Engineer: The target is a dinitrogenase iron-molybdenum cofactor biosynthesis domain-containing protein from Lentisphaerota: MITLALPIWQGRLSPVFDFCTAVQLYSYCDGVFSAGARLEFVSQDAYGRAALLRGAGVRVLLCGAVSRAHQFALRQAGIELHSHICGEPSALLQAYAAGELHDFRMPGCGRGMRRGCGRGQGRGGRGPGGGRRGAAF

The starting design is a 69-residue minibinder: SNNLGNLTLEEVKRLANRAMDLLREFRGTPIFEIVKDALIDLFEPIAEAGSPEVREFAEKFIERLKKLQ

Predicted structure:
Amino acid sequence: MITLALPIWQGRLSPVFDFCTAVQLYSYCDGVFSAGARLEFVSQDAYGRAALLRGAGVRVLLCGAVSRAHQFALRQAGIELHSHICGEPSALLQAYAAGELHDFRMPGCGRGMRRGCGRGQGRGGRGPGGGRRGAAF
Amino acid sequence: SNNLGNLTLEEVKRLANRAMDLLREFRGTPIFEIVKDALIDLFEPIAEAGSPEVREFAEKFIERLKKLQ
């Protein structure tokens, strides 16, 4: 079982980790993702946030843009960091399981992206081709 | 960004300073515009929900971000 954290904002991965206020936890076991608790940060301090994630059992963080200070703190806490990616949470989780996160990297979030990120879509939630996603998980 | 109406001017100024520090880290990189646009989106609710002085600051900061190269 692996515990993952994703900061989610307006139905998609938060584009800037440094400013997110919370992460959604997921458990990955035997090919299945299960949504867990929402974990709220109590400070903006990089080491404090990394310690909170570690204390919650987070092994893997998927996030957008992130400062070097946060990257260092997260790695020092032993968290596997996949940063500078974008997209819908369910698509990113499936990409993690398939080893395909490279398809979701910034700046390739433009119109060439496979699983979609990019400011300027017409909805708060996003995804090419209509914007509706069924309940995942 | 829940509780945006509760931010003090000092808190919003601190947030803006950190936003500029973050943008400085990505200056000259392909993702600069993506980060800038995300920060504009972060400040728009603050400009809508804050006290008059917070709203004025956030509006001016958003204008600054839109002009930044």
């Amino acid at each position: 079982m692996i515990t993952l954290a994703l900061p989610i904002w307006q139905g998609r991965l938060s584009p800037v980790f440094d400013f997110c206020t919370a992460v959604q936890l997921y458990s990955y076991c035997d090919g299945v993702f299960s949504a867990g608790a929402r974990l709220e940060f109590v400070s903006q301090d990089a080491y404090g946030r990394a310690a909170l994630l570690r204390g919650a059992g987070v092994r893997v963080l998927l996030c957008g843009a992130v400062s070097r200070a946060h990257q260092f703190a997260l790695r020092q806490a032993g968290i596997e960091l996949h940063s500078h990616i974008c997209g819908e949470p369910s698509a990113l989780l499936q990409a993690y399981a398939a080893g395909e996160l490279h398809d979701f990297r910034m700046p390739g979030c433009g119109r060439g992206m496979r699983r979609g990120c990019g400011r300027g879509q017409g909805r708060g939630g996003r995804g090419p081709g209509g914007g509706r996603r069924g309940a995942a998980f | 960004s829940n509780n945006l109406g509760n931010l003090t001017l000092e808190e919003v100024k601190r947030l803006a300073n950190r936003a500029m520090d973050l943008l400085r880290e990505f200056r000259g990189t392909p993702i600069f515009e993506i980060v800038k646009d995300a920060l504009i989106d972060l400040f728009e609710p603050i400009a809508e929900a804050g006290s008059p002085e917070v709203r004025e600051f956030a509006e001016k900061f958003i204008e600054r971000l839109k002009k930044l190269q």

Where does it sit?

Analyst: Two binder helices gather Leu15, Arg18, Ala19, Leu22, Leu39 and Leu42 around the target's Phe19. Further along, binder Glu25 meets target Ser67 and Arg68, binder Phe26 rests on target Ala65 and His84, and binder Ile31 and Ile34 cover target Met106 and Pro107. These structures and all the binding effects, however believable, are computed rather than measured.

Engineer: What happens when the binder takes Phe26Met, Pro30Asp and Ile34Leu together?

Analyst: Predicted affinity is about level, so the starting design stays. The pose shifts, with Met26 only grazing target Val66 and His84, and Asp30 grazing target Pro107. Leu34 still covers target Met106 and Pro107. The individual effects cannot be separated.

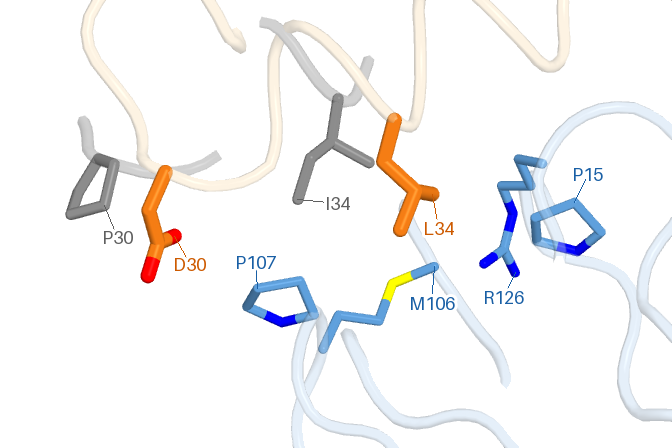
Ile34Leu and Pro30Asp near target Met106 and Pro107, with old side chains gray, new ones orange and target residues blue. Each close-up shows one of several predicted models, with close polar atoms joined by dashes; the text goes by what most predictions agree on, which may be fewer bonds.

Engineer: And Glu25Gln?

Analyst: Predicted affinity falls. Glu25 lies against target Ser67 and Arg68 and hydrogen-bonds to the latter's backbone, whereas the mutant cannot be placed reliably. Glutamine is similar in size but neutral, so the charged carboxylate probably matters.

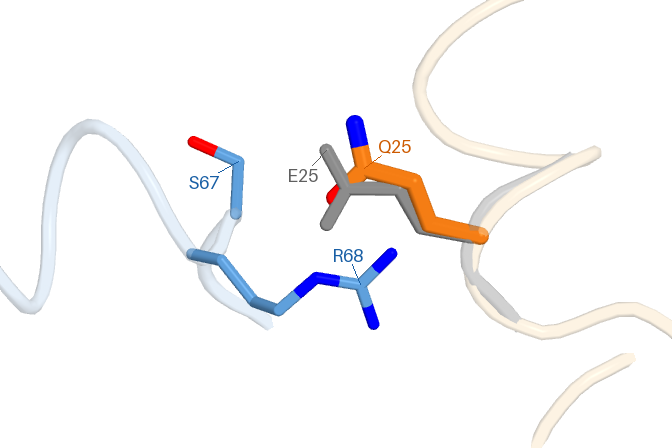
Glu25Gln, overlaid on the earlier pose, beside target Ser67 and Arg68.

Engineer: What about Pro45Glu, in the second helix?

Analyst: The predicted effect is positive, making this the best design so far. Pro45 has no lasting target contact, while Glu45 brushes target Trp9 and Gln10 in a shifted pose. Such light contact explains little; removing a proline may help the helix.

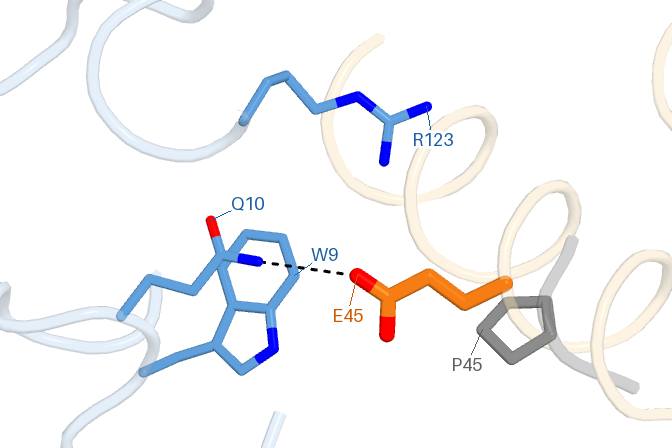
Pro45Glu with target Trp9 and Gln10.

Engineer: How does Leu22Ile fare in the first helix?

Analyst: It lowers predicted affinity and is dropped. The side chain leaves target Ser67 for Asp18 and Phe19. Isoleucine branches closer to the backbone, which may suit this helical position less well.

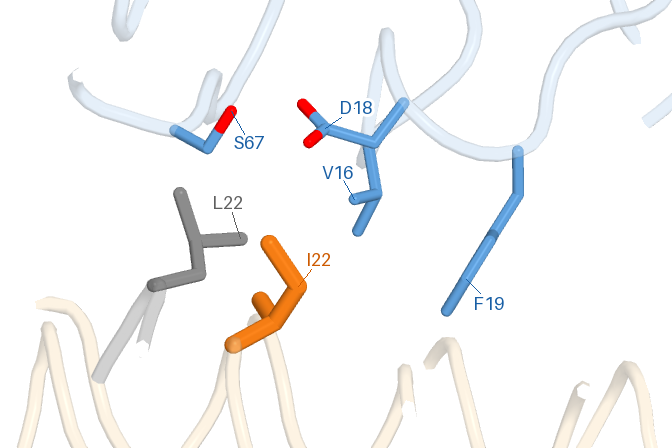
Leu22Ile among target Asp18, Phe19 and Ser67.

Engineer: Suppose Ser1Val, Asp37Arg and Leu42Ile come together.

Analyst: The predicted effect is roughly neutral, and none is kept. Position 1 stays unengaged, Arg37 gives up aspartate's salt bridge to target Arg119, and Ile42 retains target Phe19 but loses Phe137. As the pose shifts, binder Leu22 replaces Arg18 against target Phe19, and binder Asp41 reaches target Trp9, perhaps offsetting the losses.

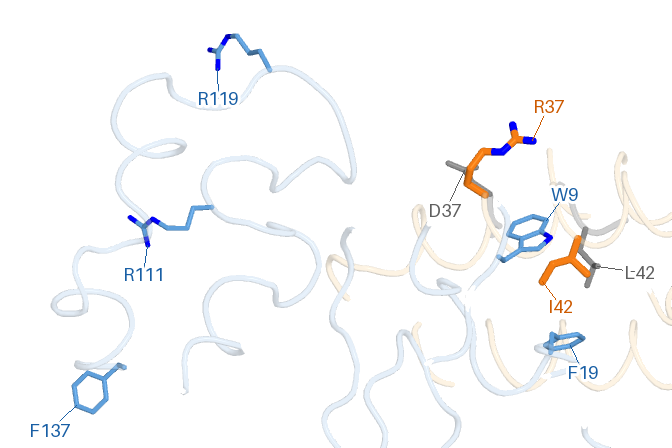
Leu42Ile and Asp37Arg with target Phe19, Arg119 and Phe137.

Engineer: What does Glu25Ala do?

Analyst: Predicted affinity falls sharply, and no dependable pose emerges. Alanine cannot supply glutamate's hydrogen bond to the target's Arg68 backbone. Together with the glutamine mutant, this suggests that both reach and charge count.

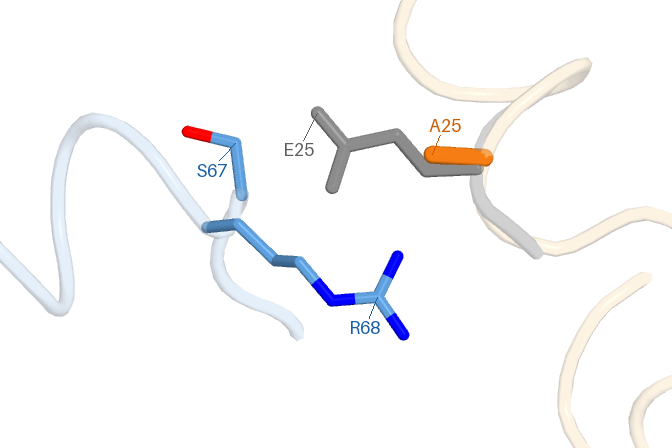
Glu25Ala, overlaid on the earlier pose, beside target Ser67 and Arg68.

Engineer: And Phe26Trp?

Analyst: The predicted effect is strongly negative. Phe26 fits against target Ala65 and His84, but the mutant's placement is uncertain. The larger ring may not fit there.

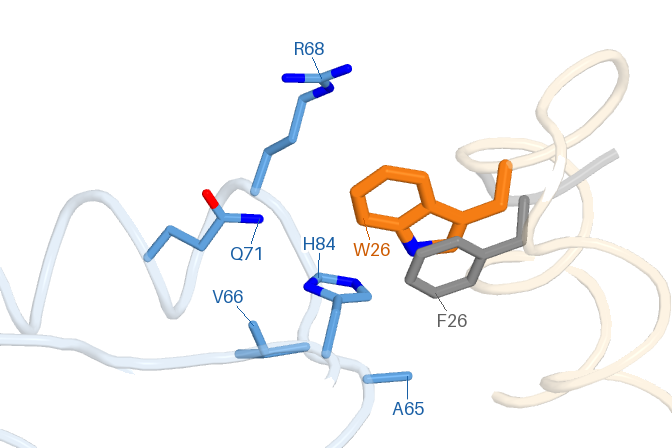
Phe26Trp near target Ala65, Val66 and His84.

Engineer: What of Asp37Glu, Glu44Lys and Glu45Ile combined?

Analyst: Predicted affinity rises, and all three carry forward. Ile45 settles against target Trp9, which glutamate only brushes. Neither Glu37 nor Lys44 holds a target contact, so the salt bridge to target Arg119 is gone. Hydrophobic packing at 45 is a plausible cause, though this mutant does not isolate it.

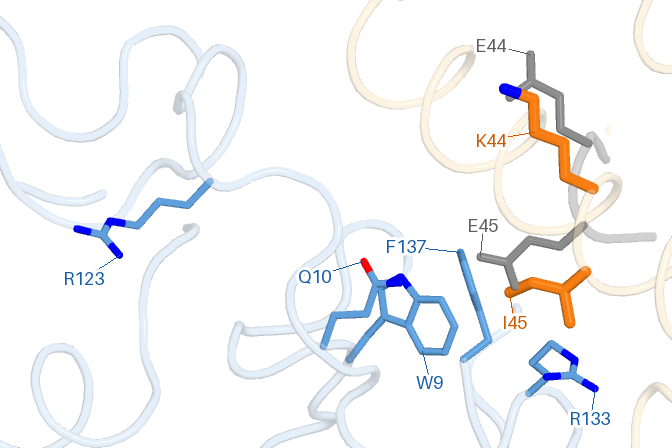
Glu45Ile and Glu44Lys with target Trp9, Gln10 and Phe137.

Engineer: Then what does the reversal Ile45Glu do alone?

Analyst: Its predicted effect is negative, so Ile45 stays. Packing against target Trp9 gives way to glancing contact with Trp9, Gly134 and Ala135. This isolates a contribution from isoleucine, probably because an aromatic surface suits hydrocarbon better than a carboxylate.

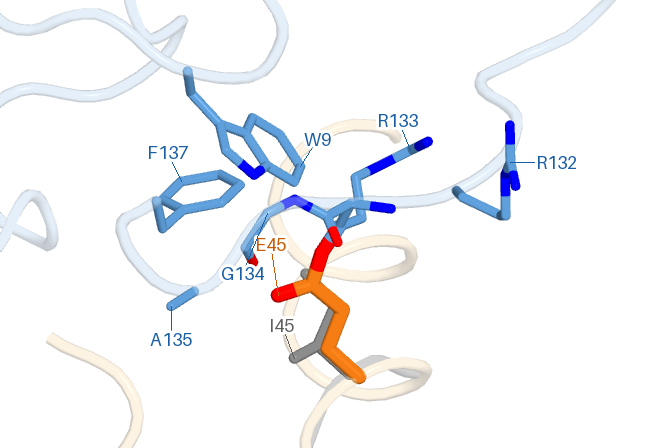
Ile45Glu near target Trp9, Gly134 and Ala135.

Engineer: How does Leu22Ile behave in this background?

Analyst: Again predicted affinity falls. The side chain makes the same move from target Ser67 to Asp18 and Phe19, and binder Ala19 loses its contact with that phenylalanine. Shape seems to matter beyond hydrophobicity.

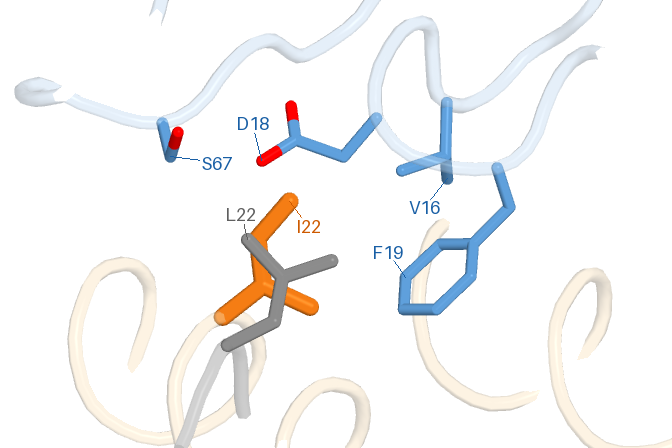
Leu22Ile with target Asp18, Phe19 and Ser67.

Engineer: And Phe26Trp in this background?

Analyst: There is a large fall in predicted affinity. Tryptophan keeps target His84 but loses Ala65, consistent with a ring too bulky to seat fully.

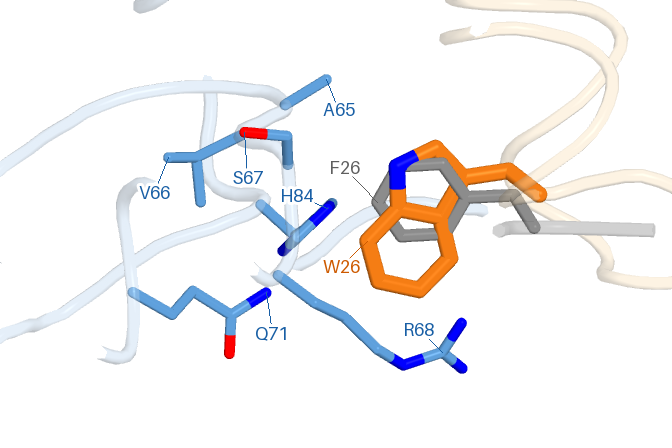
Phe26Trp beside target Ala65, Ser67 and His84.

Engineer: What about a smaller side chain, Phe26Leu?

Analyst: Predicted affinity falls steeply here too, so Phe26 remains. Leucine loses target Ala65 and scarcely reaches His84. A flat ring of moderate size appears preferred, although methionine is tolerated in the earlier triple mutant, which the contacts do not explain.

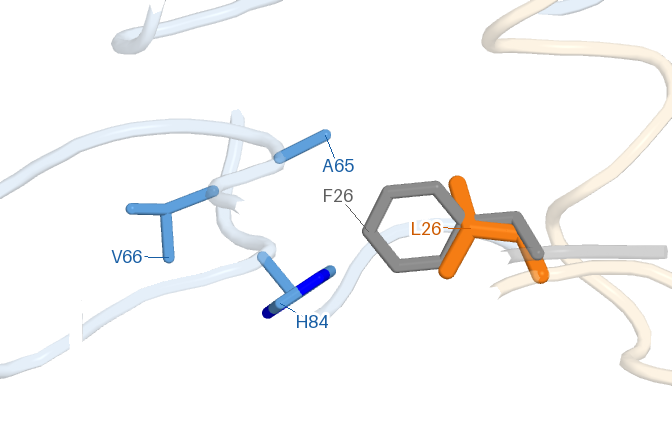
Phe26Leu with target Ala65, Val66 and His84.

Engineer: How do Leu7Tyr, Arg18Tyr and Leu22Thr do together?

Analyst: Their predicted effect is negative, and they are discarded. Position 7 stays off the interface. Tyr18 keeps target Phe19 and hydrogen-bonds to target Asp18 and His70, but lacks arginine's bond to target Gln44. Thr22 trades target Ser67 for Phe19. No single mutation can be blamed.

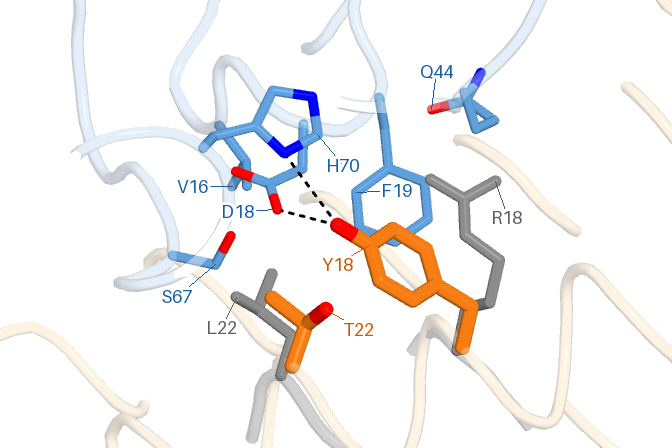
Arg18Tyr and Leu22Thr among target Asp18, Phe19, Gln44, Ser67 and His70.

Engineer: What about Asn2Val, in the N-terminal loop?

Analyst: Predicted affinity rises, giving a new best design so far. Asn2 has no stable contact, but Val2 lies against target Val42 and Ser43 and forms a backbone-to-backbone hydrogen bond with target Phe41. Binder Ser1 now bonds to target Glu40, and binder Leu4 meets target Thr21 and the Ala135 backbone, though binder Ala19 leaves target Phe19. Valine favors extended backbones, which may help the loop pair with the target.

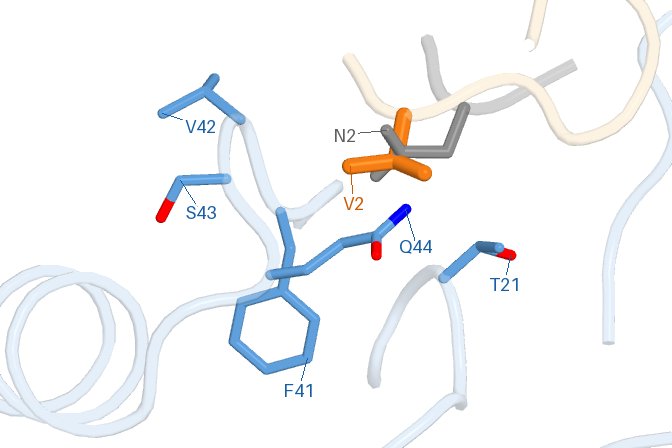
Asn2Val beside target Phe41, Val42 and Ser43.

Engineer: And Ser1Thr, Val2Ala and Ile45Met on top of that?

Analyst: The predicted effect is heavily negative. Thr1 and Ala2 release the target stretch from Glu40 to Ser43, while Met45 keeps target Trp9 but loses Ala135 and Phe137. Binder Leu4 also loses its new contacts, and binder Arg18 its bond to the target's Gln44 backbone. Either mutated region could be responsible.

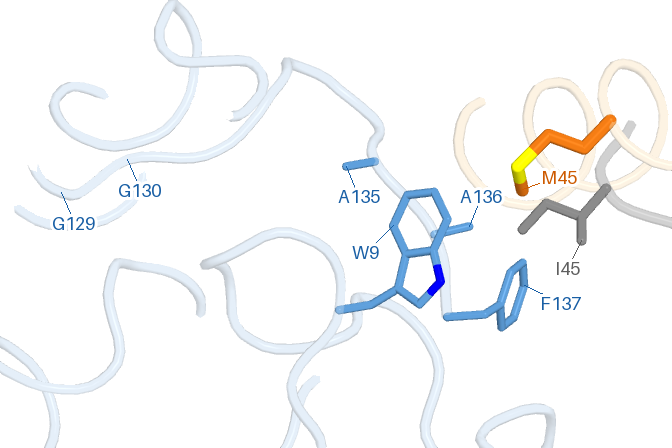
Ile45Met with target Trp9, Ala135 and Phe137.

Engineer: What does Ile45Glu do with Val2 present?

Analyst: Predicted affinity falls a long way. In the best design so far, Ile45 nestles among target Trp9, Ala135 and Phe137; glutamate merely skims Trp9 and Arg133. Binder Ala19 regains target Phe19, but binder Val2 detaches, suggesting that packing at 45 supports the N-terminal loop's hold.

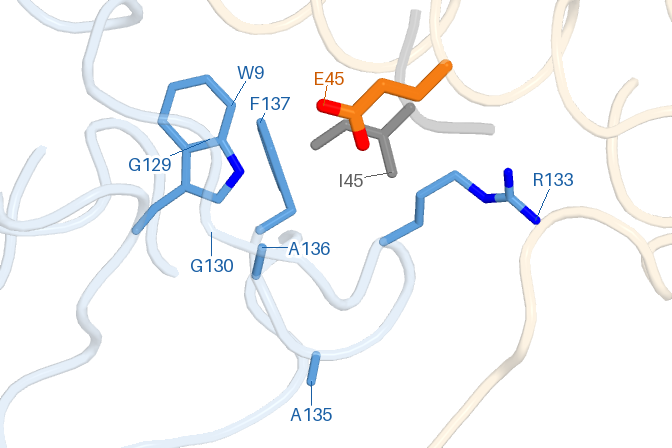
Ile45Glu near target Trp9, Arg133, Ala135 and Phe137.

Engineer: And Leu42Gln, a helical turn away?

Analyst: It has a large negative predicted effect. Glutamine still lies against target Phe19 and Phe137, but binder Ser1, Val2 and Leu4 each lose some packing. Burying a polar amide between aromatic rings is probably costly even when those contacts persist.

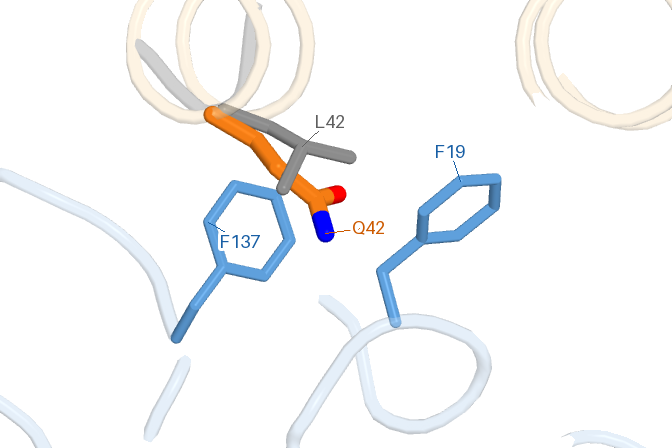
Leu42Gln with target Phe19 and Phe137, the old binder overlaid on the new pose.

Engineer: How about Ile45Val?

Analyst: Predicted affinity falls, so isoleucine is retained. Valine gives up target Trp9, Ala135 and Phe137 and only grazes Arg133 and Gly134. Once more binder Val2 detaches as binder Ala19 regains target Phe19. Valine is hydrophobic but apparently too short.

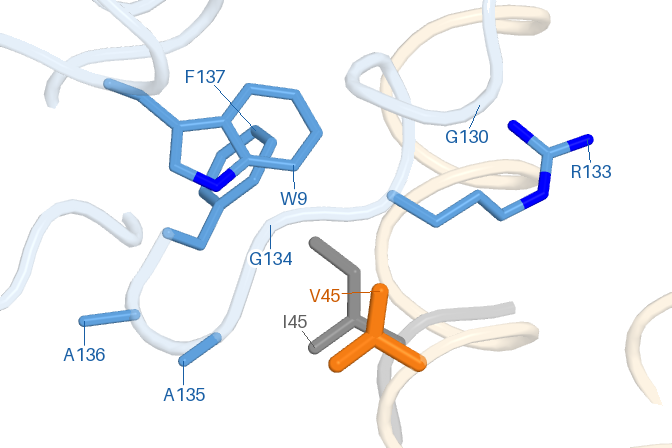
Ile45Val near target Trp9, Arg133, Gly134 and Phe137.

Engineer: What does Phe26Tyr do?

Analyst: The predicted effect is positive, and the mutation is kept. The ring stays against target Ala65 and His84, with added hydrogen bonds to His84 and the target's Val66 backbone. Its hydroxyl seems to find polar partners without sacrificing the fit. Binder Val35 and Ala38 gain target Val16, while binder Arg18 loses its bond to the target's Asp18 backbone and binder Asp41 leaves target Trp9.

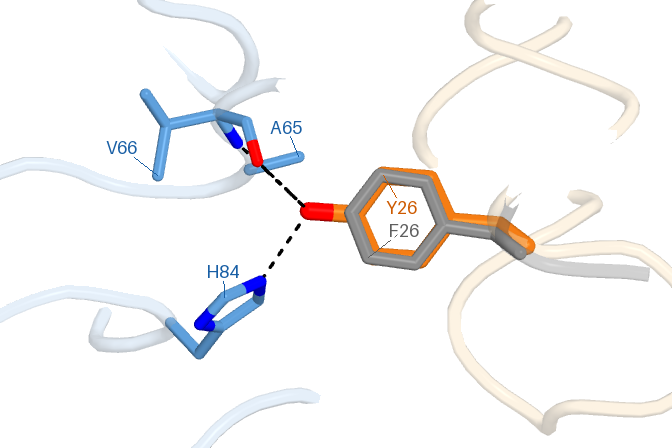
Phe26Tyr with target Ala65, Val66 and His84.

Engineer: Which design is best overall?

Analyst: That one, with predicted affinity far above the start. It carries Asn2Val, Phe26Tyr, Asp37Glu, Glu44Lys and Pro45Ile: SVNLGNLTLEEVKRLANRAMDLLREYRGTPIFEIVKEALIDLFKIIAEAGSPEVREFAEKFIERLKKLQ

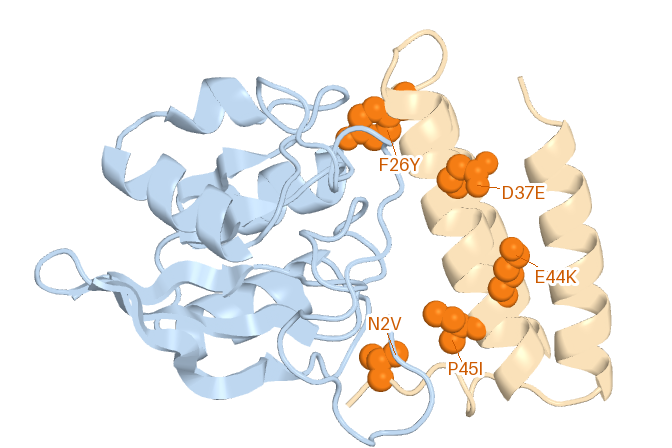
The final complex, with the target pale blue, the binder pale orange and side chains that differ from the start as orange spheres.

Engineer: So what does this target want from a binder?

Analyst: The predictions favor hydrophobic cover for target Phe19 from binder Leu15, Leu39 and Leu42, and an isoleucine at 45 reaching target Trp9, Ala135 and Phe137. On the first helix, they favor leucine at 22 against target Ser67, glutamate at 25 for the target's Arg68 backbone, and tyrosine at 26 for both packing and hydrogen bonds. Valine at 2 appears to bring the N-terminal loop into the interface. Binder Arg18, Ile31 and Ile34 also make contact, but their separate contributions are unknown, as are those of Glu37 and Lys44 outside the interface.

The predictions disfavor isoleucine at 22, glutamine or alanine at 25, tryptophan or leucine at 26, a polar amide at 42, and trading Ile45 for charged glutamate or shorter valine.